# Refining a minibinder against the RimP C-terminal domain

The starting design is a 91-residue minibinder that lies edge to edge with its target, a Mycoplasmatota protein containing the C-terminal domain of ribosome maturation factor RimP. All structures and binding outcomes here come from computation, and nothing has been measured.

Target: MNYLKILKDHFNDQIISAKITEAVFGKTLTIEVNANNLDLVIQYTQQIERYLEEINAYPDDLNIEVLSKGEDLNLNLENLNLYLEKMVKLSFVKPIEKELIMIGKIIQVNDDSIILQWNQKGRIRKIHIEKENIKTGEIYIKF

Starting design: NPPDDRERVTVARFPLTIDFGGLRVRIRVELVIIEDPDEPEPSAELRVSFEVDDGYRGYMSYRLPNASRLDRDPVLDFVRDRVIERLERRQ

A model of the two together, with the target as the first chain:
Amino acid sequence: MNYLKILKDHFNDQIISAKITEAVFGKTLTIEVNANNLDLVIQYTQQIERYLEEINAYPDDLNIEVLSKGEDLNLNLENLNLYLEKMVKLSFVKPIEKELIMIGKIIQVNDDSIILQWNQKGRIRKIHIEKENIKTGEIYIKF
Amino acid sequence: NPPDDRERVTVARFPLTIDFGGLRVRIRVELVIIEDPDEPEPSAELRVSFEVDDGYRGYMSYRLPNASRLDRDPVLDFVRDRVIERLERRQ
Repeated sequence: MNYLKILKDHFNDQIISAKITEAVFGKTLTIEVNANNLDLVIQYTQQIERYLEEINAYPDDLNIEVLSKGEDLNLNLENLNLYLEKMVKLSFVKPIEKELIMIGKIIQVNDDSIILQWNQKGRIRKIHIEKENIKTGEIYIKF
Repeated sequence: NPPDDRERVTVARFPLTIDFGGLRVRIRVELVIIEDPDEPEPSAELRVSFEVDDGYRGYMSYRLPNASRLDRDPVLDFVRDRVIERLERRQ
């Protein structure tokens, strides 16, 4: 069963990906959708479930996971207050401490700068970063 | 009259919050138990929604075997594990 084709043919570009995994807890269909809030993810899930049932492609033992990364994974560099106390991966225009990329926790947001708590090889440091020196940023999930 | 032979549905709901990588993850757990008089065992569906403060989000539905033997704590442990797995694989 090619779920990606089935779902894209019906839901078009709302479906980014679809993958089957065999796990100890059962066969699982994991779907990535283009949605910008949880309510919309839930609505898409309900629509997907109804459609798969309609075409007899939703067996009773199939698990479903519907996920959205959203555009919010990239930092809104114009409002860094949203990410206070969050782990981020920042890239810089000019190096800071000889690094063009730094992973750390935003612990303070000022008008023109932030303070990043950075673990430099076991040494916890608080780094002052000018907002204009931030080239890109994204939320960082640490394992 | 025979006993009521329609399905009986029981729903239990649990809020759950975890911290992962400095991010707050808000999770809603809904355990739906369906007792069908035509079936020897109740069936169950575990419905999980989660939202990370950075906007990553998901809805997951799992079909659970042996619903009559489900304990709350193993179910919540399973939910934590599944959400963490999705967070680890987001990149």

The binder's fourth strand forms backbone hydrogen bonds with target Ile64, Val66 and Ser68, joining the two sheets. On one side, binder side chains meet the target helix bearing Leu38, Ile42 and Thr45. On the other, the binder's helix covers target Phe25, Glu65 and Leu67.

Every mutation is in the binder. Each mutant is made from the running best, initially the starting design, and compared with it.

## The pairing strand

The first mutant combines Arg57 to Val, Ser61 to Ile and Tyr62 to Leu, and its predicted effect is to improve binding. Val57 gives up arginine's reach to target Ala35 and Asn36, but keeps Asn37, Leu38 and the pairing with Ser68. Ile61 adds packing against target Thr45 and Glu49 that serine lacked. Leu62 retains target Asn63 while losing Phe25 and Glu65. Nearby, binder Arg47 gains a salt bridge to target Glu49.

Valine and isoleucine favor strand geometry and may steady this edge, though no mutation can be credited alone. This mutant becomes the running best.

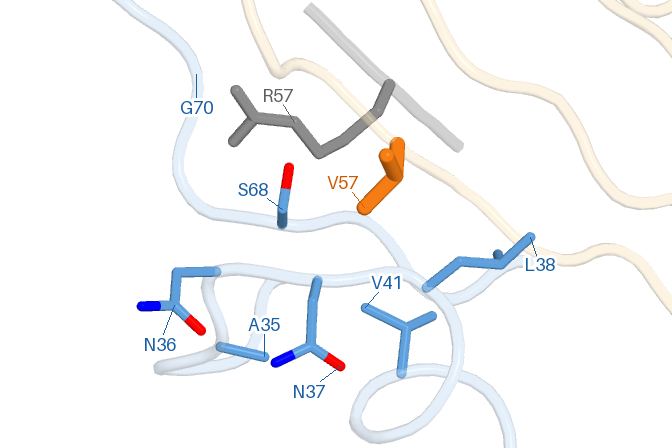
Arg57 to Val, with the old side chain gray, the new one orange and target residues, including Asn37, Leu38 and Ser68, blue. The close-ups each come from a single predicted structure, whose polar contacts are dashed; the description keeps to bonds found in a majority of the models.

## Around the binding face

For Arg89 to Ala, the computed verdict is essentially unchanged binding. Neither side chain holds a lasting target contact from this spot on the helix, so the charge seems dispensable. Arg89 stays.

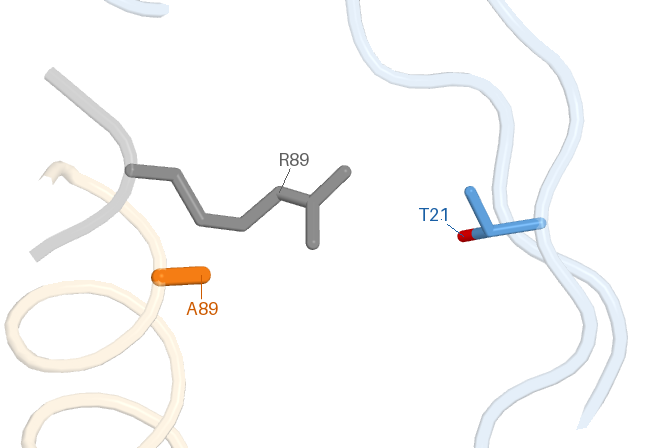
Arg89 to Ala, with target Thr21.

With Phe14 to Tyr, the predicted interaction benefits. The contacts do not explain why: neither ring, on the first strand, engages the target, and binder Arg63 even loses hydrogen bonds to the backbone of target Pro59 and Asp60. The added hydroxyl may act through the binder's own fold. Tyr14 joins the running best.

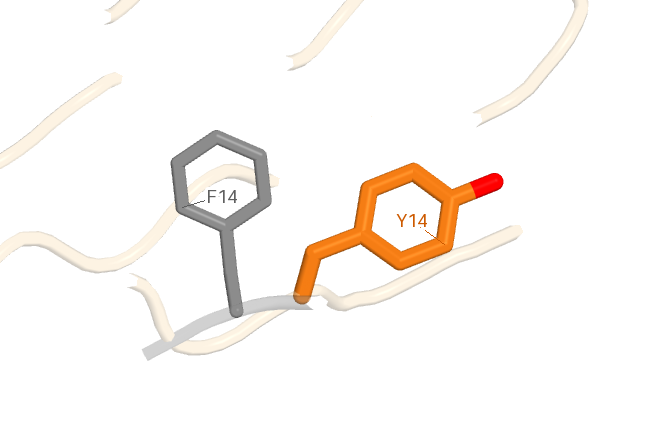
Phe14 to Tyr, with no target residue close enough to draw.

Asn66 to Asp does essentially nothing to modelled binding. This loop position stays clear of the target. Elsewhere, binder Asp81 meets target Phe25 and binder Arg82 forms a salt bridge with target Glu65, but these bring no clear gain, and Asn66 stays.

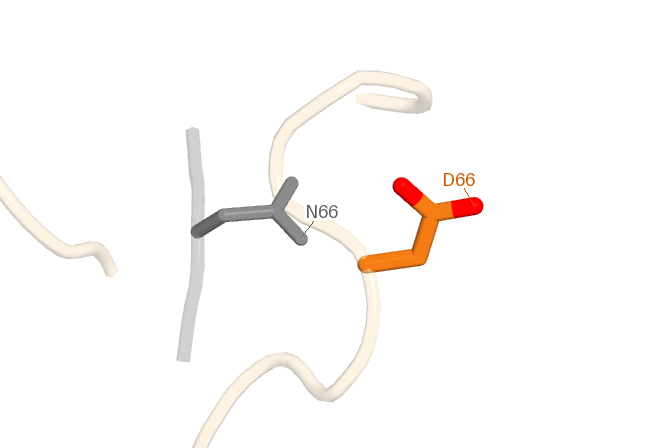
Asn66 to Asp, with the old binder overlaid on the new pose and no target residue in range.

The verdict on Pro3 to Leu, Glu7 to Lys and Thr10 to Pro together is reduced predicted binding. None of the original residues has a steady target contact, and Leu3 only grazes the target. Yet the pose shifts, and binder Arg63 stops packing against target Tyr58. Proline lacks a backbone hydrogen-bond donor and may disturb the first strand, while Lys7 reverses a charge there. The set is dropped.

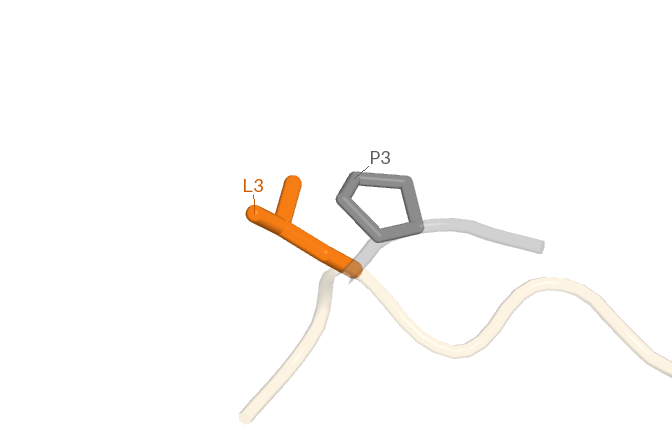
Pro3 to Leu, with no target residue close enough to draw.

With Pro3 to Leu alone, the computed interaction is about the same. The loop residue has no steady contact either way, which suggests that the previous loss involves Lys7, Pro10 or the combination. Pro3 remains.

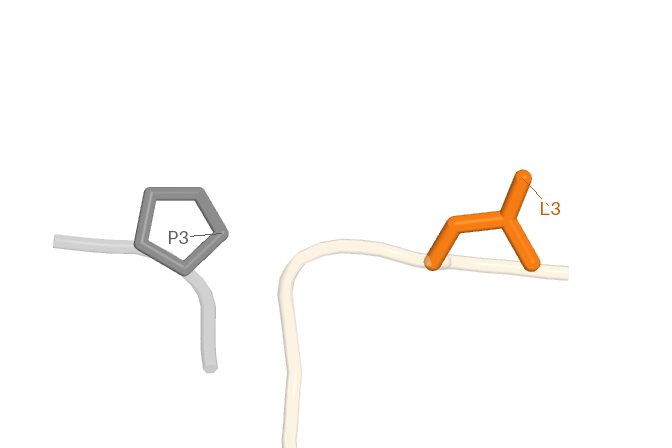
Pro3 to Leu, with the old binder overlaid on the new pose and no target residue in range.

## The strand edge and its supporting scaffold

Gly58 to Glu is predicted to reduce binding. The glycine sits in the pairing strand, lightly touching target Leu38, Val41, Val66 and Leu67. Glutamate instead meets target Gly70, in a different pose. There is probably little room for a side chain here, so glycine stays.

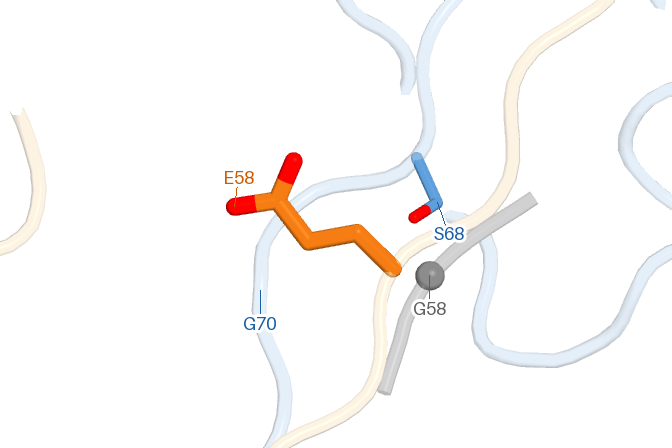
Gly58 to Glu near target Ser68 and Gly70, with the old binder overlaid on the new pose.

Ile34 to Val receives a verdict of unchanged predicted binding. Trimming this second-strand side chain alters no direct contact. Binder Ile61 and Arg63 add packing with target Ile64 and Asn63 respectively, to no clear effect, and the mutation is not kept.

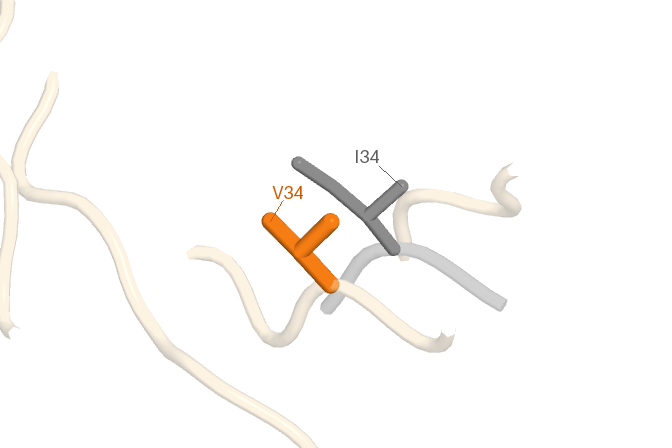
Ile34 to Val, with no target residue close enough to draw.

With Arg82 to Val, the modelled interaction suffers badly. Arginine reaches from the binder's helix to lie against target Phe25, whereas valine merely brushes target Glu65 in a different pose. A long, cationic side chain suits an aromatic ring, and valine is both short and less comfortable in helices. Either drawback could matter. Arg82 stays.

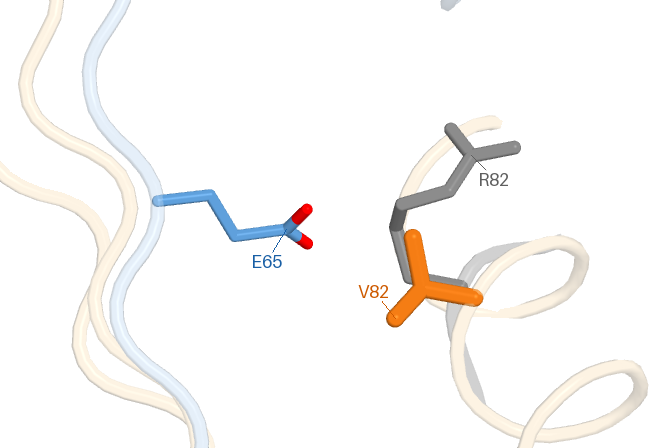
Arg82 to Val near target Glu65, with the old binder overlaid on the new pose.

Val75 to Ile leaves predicted binding much as it was. This helix position has no regular target partner, and the extra carbon finds none. The running best keeps valine.

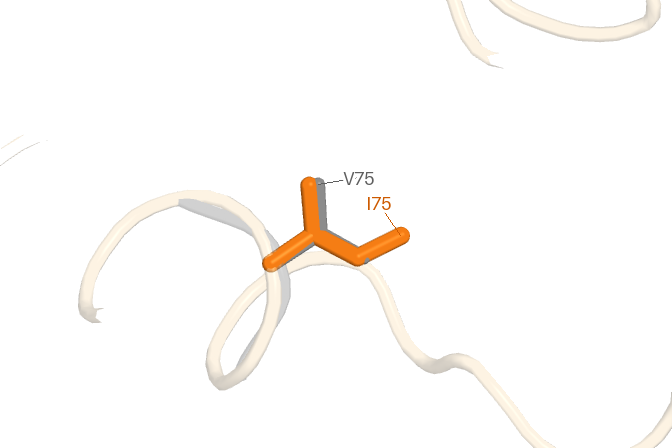
Val75 to Ile, with the old binder overlaid on the new pose and no target residue in range.

## Side chains along the shared sheet

For Arg6 to His, Tyr56 to Leu and Tyr59 to Arg together, the computed verdict is reduced binding. His6 loses the loop's salt bridges to target Glu53 and Asp60. Leu56, like the tyrosine, makes only glancing contact. Arg59 keeps the backbone pairing and its contact with target Thr45, but loses hydrophobic Ile42. The pose shifts, and binder Arg63 loses its hydrogen bond to target Tyr58. Lost charge pairing and lost packing are both plausible causes, and the set is discarded.

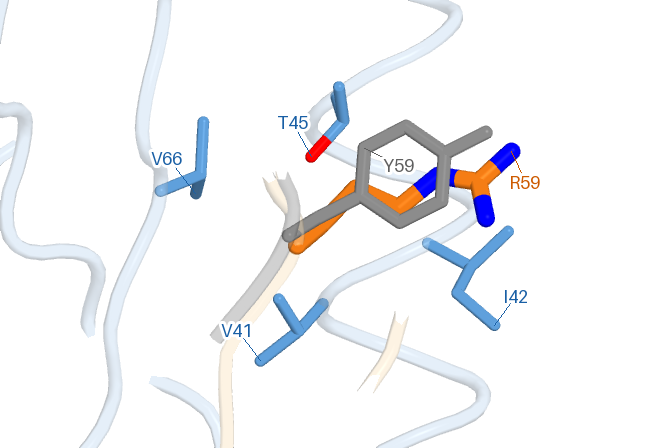
Tyr59 to Arg near target Val41, Ile42, Thr45 and Val66, with the old binder overlaid on the new pose.

With Tyr14 to Phe, Val57 to Arg and Leu62 to Tyr, the predicted interaction suffers greatly. In a different pose, Arg57 meets target Leu73 and abandons valine's contacts with Asn37, Leu38, Val41 and Ser68. Tyr62 reaches target Phe25, Thr28 and Glu65 as well as Asn63, while Phe14 stays out of contact. These reversions leave Ile61 as the only change from the start, so it apparently cannot sustain the gains alone. None is kept.

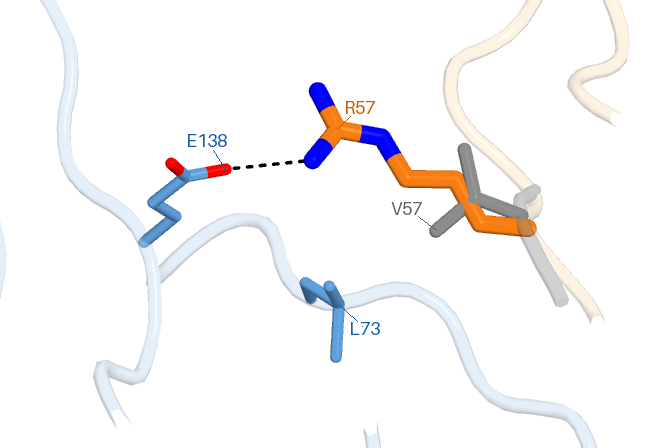
Val57 to Arg near target Leu73 and Glu138, with the old binder overlaid on the new pose.

Leu64 to Arg lowers modelled binding. The leucine, at the end of the pairing strand, has no steady target contact, and arginine only skims target Asn63. The pose shifts, and neighboring binder Arg63 loses its hydrogen bond to the backbone of target Leu62. Leucine may help hold this strand end in place, and it stays.

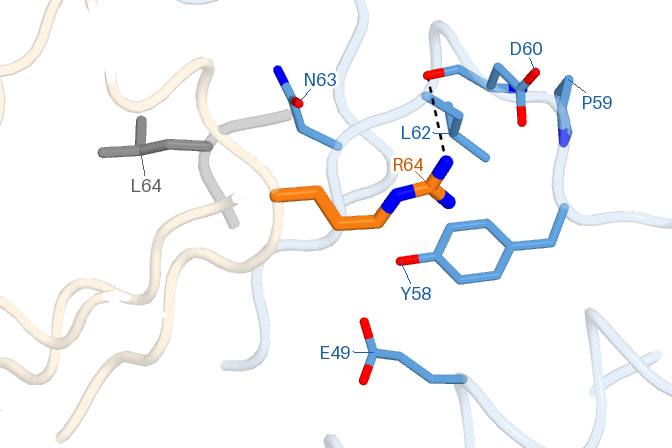
Leu64 to Arg near target Glu49, Tyr58, Asp60 and Asn63, with the old binder overlaid on the new pose.

The verdict on Asp19 to Glu is no real change in predicted binding. The first-strand side chain lengthens, keeps its charge and still has no target partner. Asp19 remains.

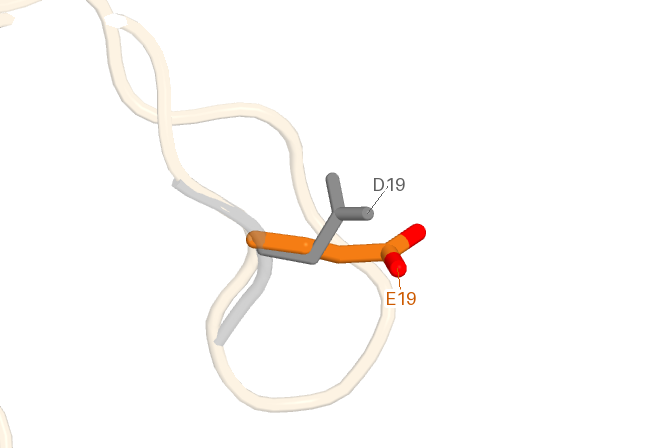
Asp19 to Glu, with no target residue close enough to draw.

With Tyr56 to Phe, Leu62 to Met and Arg63 to Thr, the computed interaction suffers severely. Arg63 packs against target Tyr58 and Asp60 and hydrogen-bonds to Tyr58 and the Leu62 backbone. In a different pose, the shorter threonine bonds to target Glu49 and Ile64 instead. Met62 moves from target Asn63 to Glu65, and Phe56 meets target Gly70. Losing the arginine's network is a likely cause, though it is not isolated. The running best stands.

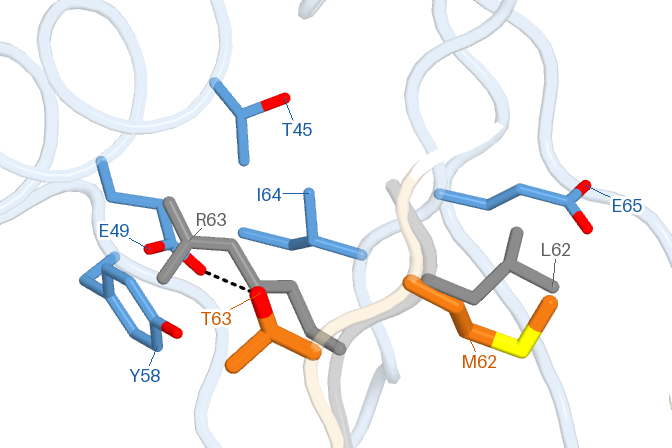
Arg63 to Thr and Leu62 to Met near target Glu49, Tyr58, Ile64 and Glu65, with the old binder overlaid on the new pose.

## Where helix and strand meet the target

Together, Tyr59 to Ile, Arg86 to Leu and Gln91 to Leu reduce predicted binding. Ile59 preserves tyrosine's contacts and adds target Val41, while Leu91 loses a faint touch on target Lys69. Leu86 still packs against target Glu65 and Leu67, but cannot form arginine's salt bridge. The pose shifts, and binder Arg6 loses target Asp60. Binder Arg82 picks up a bridge to Glu65, apparently without compensating. The set is dropped.

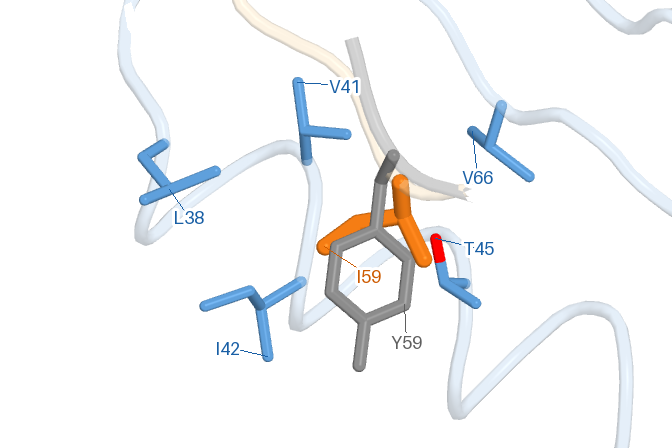
Tyr59 to Ile, with target Leu38, Val41, Ile42, Thr45 and Val66.

For Arg86 to Tyr alone, the modelled verdict is greatly reduced binding. Tyrosine keeps target Leu67 and hydrogen-bonds to the backbone of Ser68 and Gly70, but loses Glu65 in a different pose. Both replacements at this position remove the positive charge, suggesting that packing alone is insufficient. Arg86 stays.

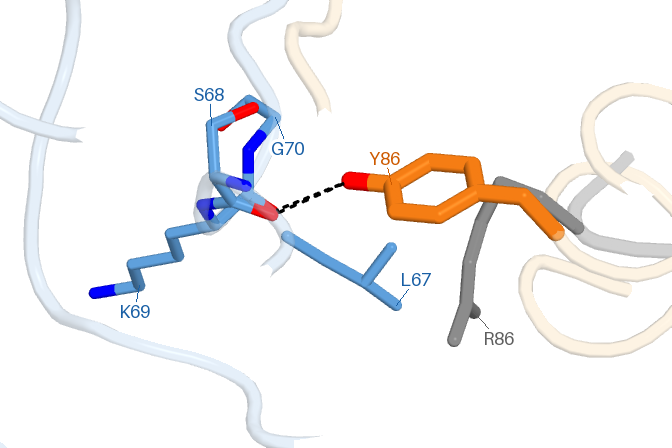
Arg86 to Tyr near target Leu67, Ser68, Lys69 and Gly70, with the old binder overlaid on the new pose.

With Tyr56 to Thr, Gly58 to Met and Phe78 to Val, the predicted interaction suffers. Val78 still meets target Phe25, and Thr56 makes only light contact. Met58 leaves glycine's neighbors for target Lys69 and Gly70, in a different pose. This echoes Glu58 and fits crowding at that position, although the other mutations may contribute. The set is not kept.

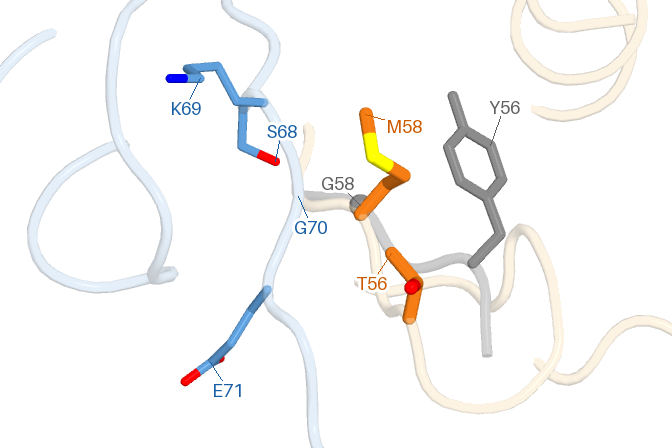
Gly58 to Met and Tyr56 to Thr near target Ser68 through Glu71, with the old binder overlaid on the new pose.

## What this target wants

The best design overall carries Tyr14, Val57, Ile61 and Leu62. It is predicted to bind far better than the start, with a confidently modelled interface.

Final design: NPPDDRERVTVARYPLTIDFGGLRVRIRVELVIIEDPDEPEPSAELRVSFEVDDGYVGYMILRLPNASRLDRDPVLDFVRDRVIERLERRQ

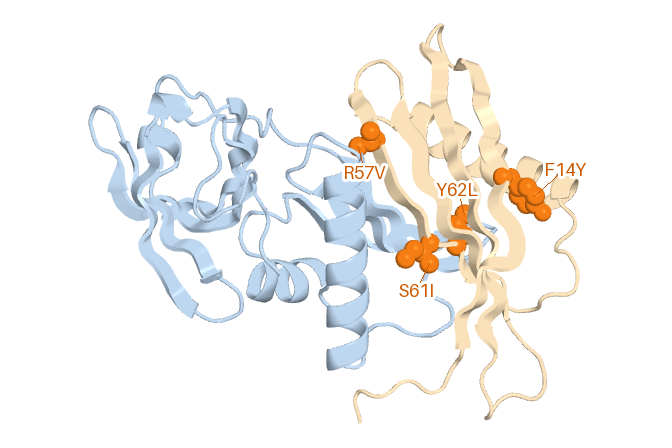
The final complex, with the target pale blue, the binder pale orange and side chains that differ from the start as orange spheres.

The predictions favor a binder strand paired with target Ile64, Val66 and Ser68. Along it, they favor compact hydrophobic Val57, Ile61 and Leu62 as a group, glycine at 58 and leucine at 64. Tyr59 covers target Ile42 and Thr45, although it is never changed alone. Away from the interface, Tyr14 helps for reasons the contacts leave open.

Around this strand, the predictions favor long, positive side chains. The clearest cases are binder Arg82, beside Phe78 on target Phe25, and Arg86 across target Glu65 and Leu67. Less direct evidence supports Arg63 against target Tyr58 and Asp60, and Arg6 near target Glu53 and Asp60.

The models argue against adding bulk at 58, putting charge at 64, or trading these arginines for neutral residues. New contacts bring no predicted benefit here when they come with a displaced pose.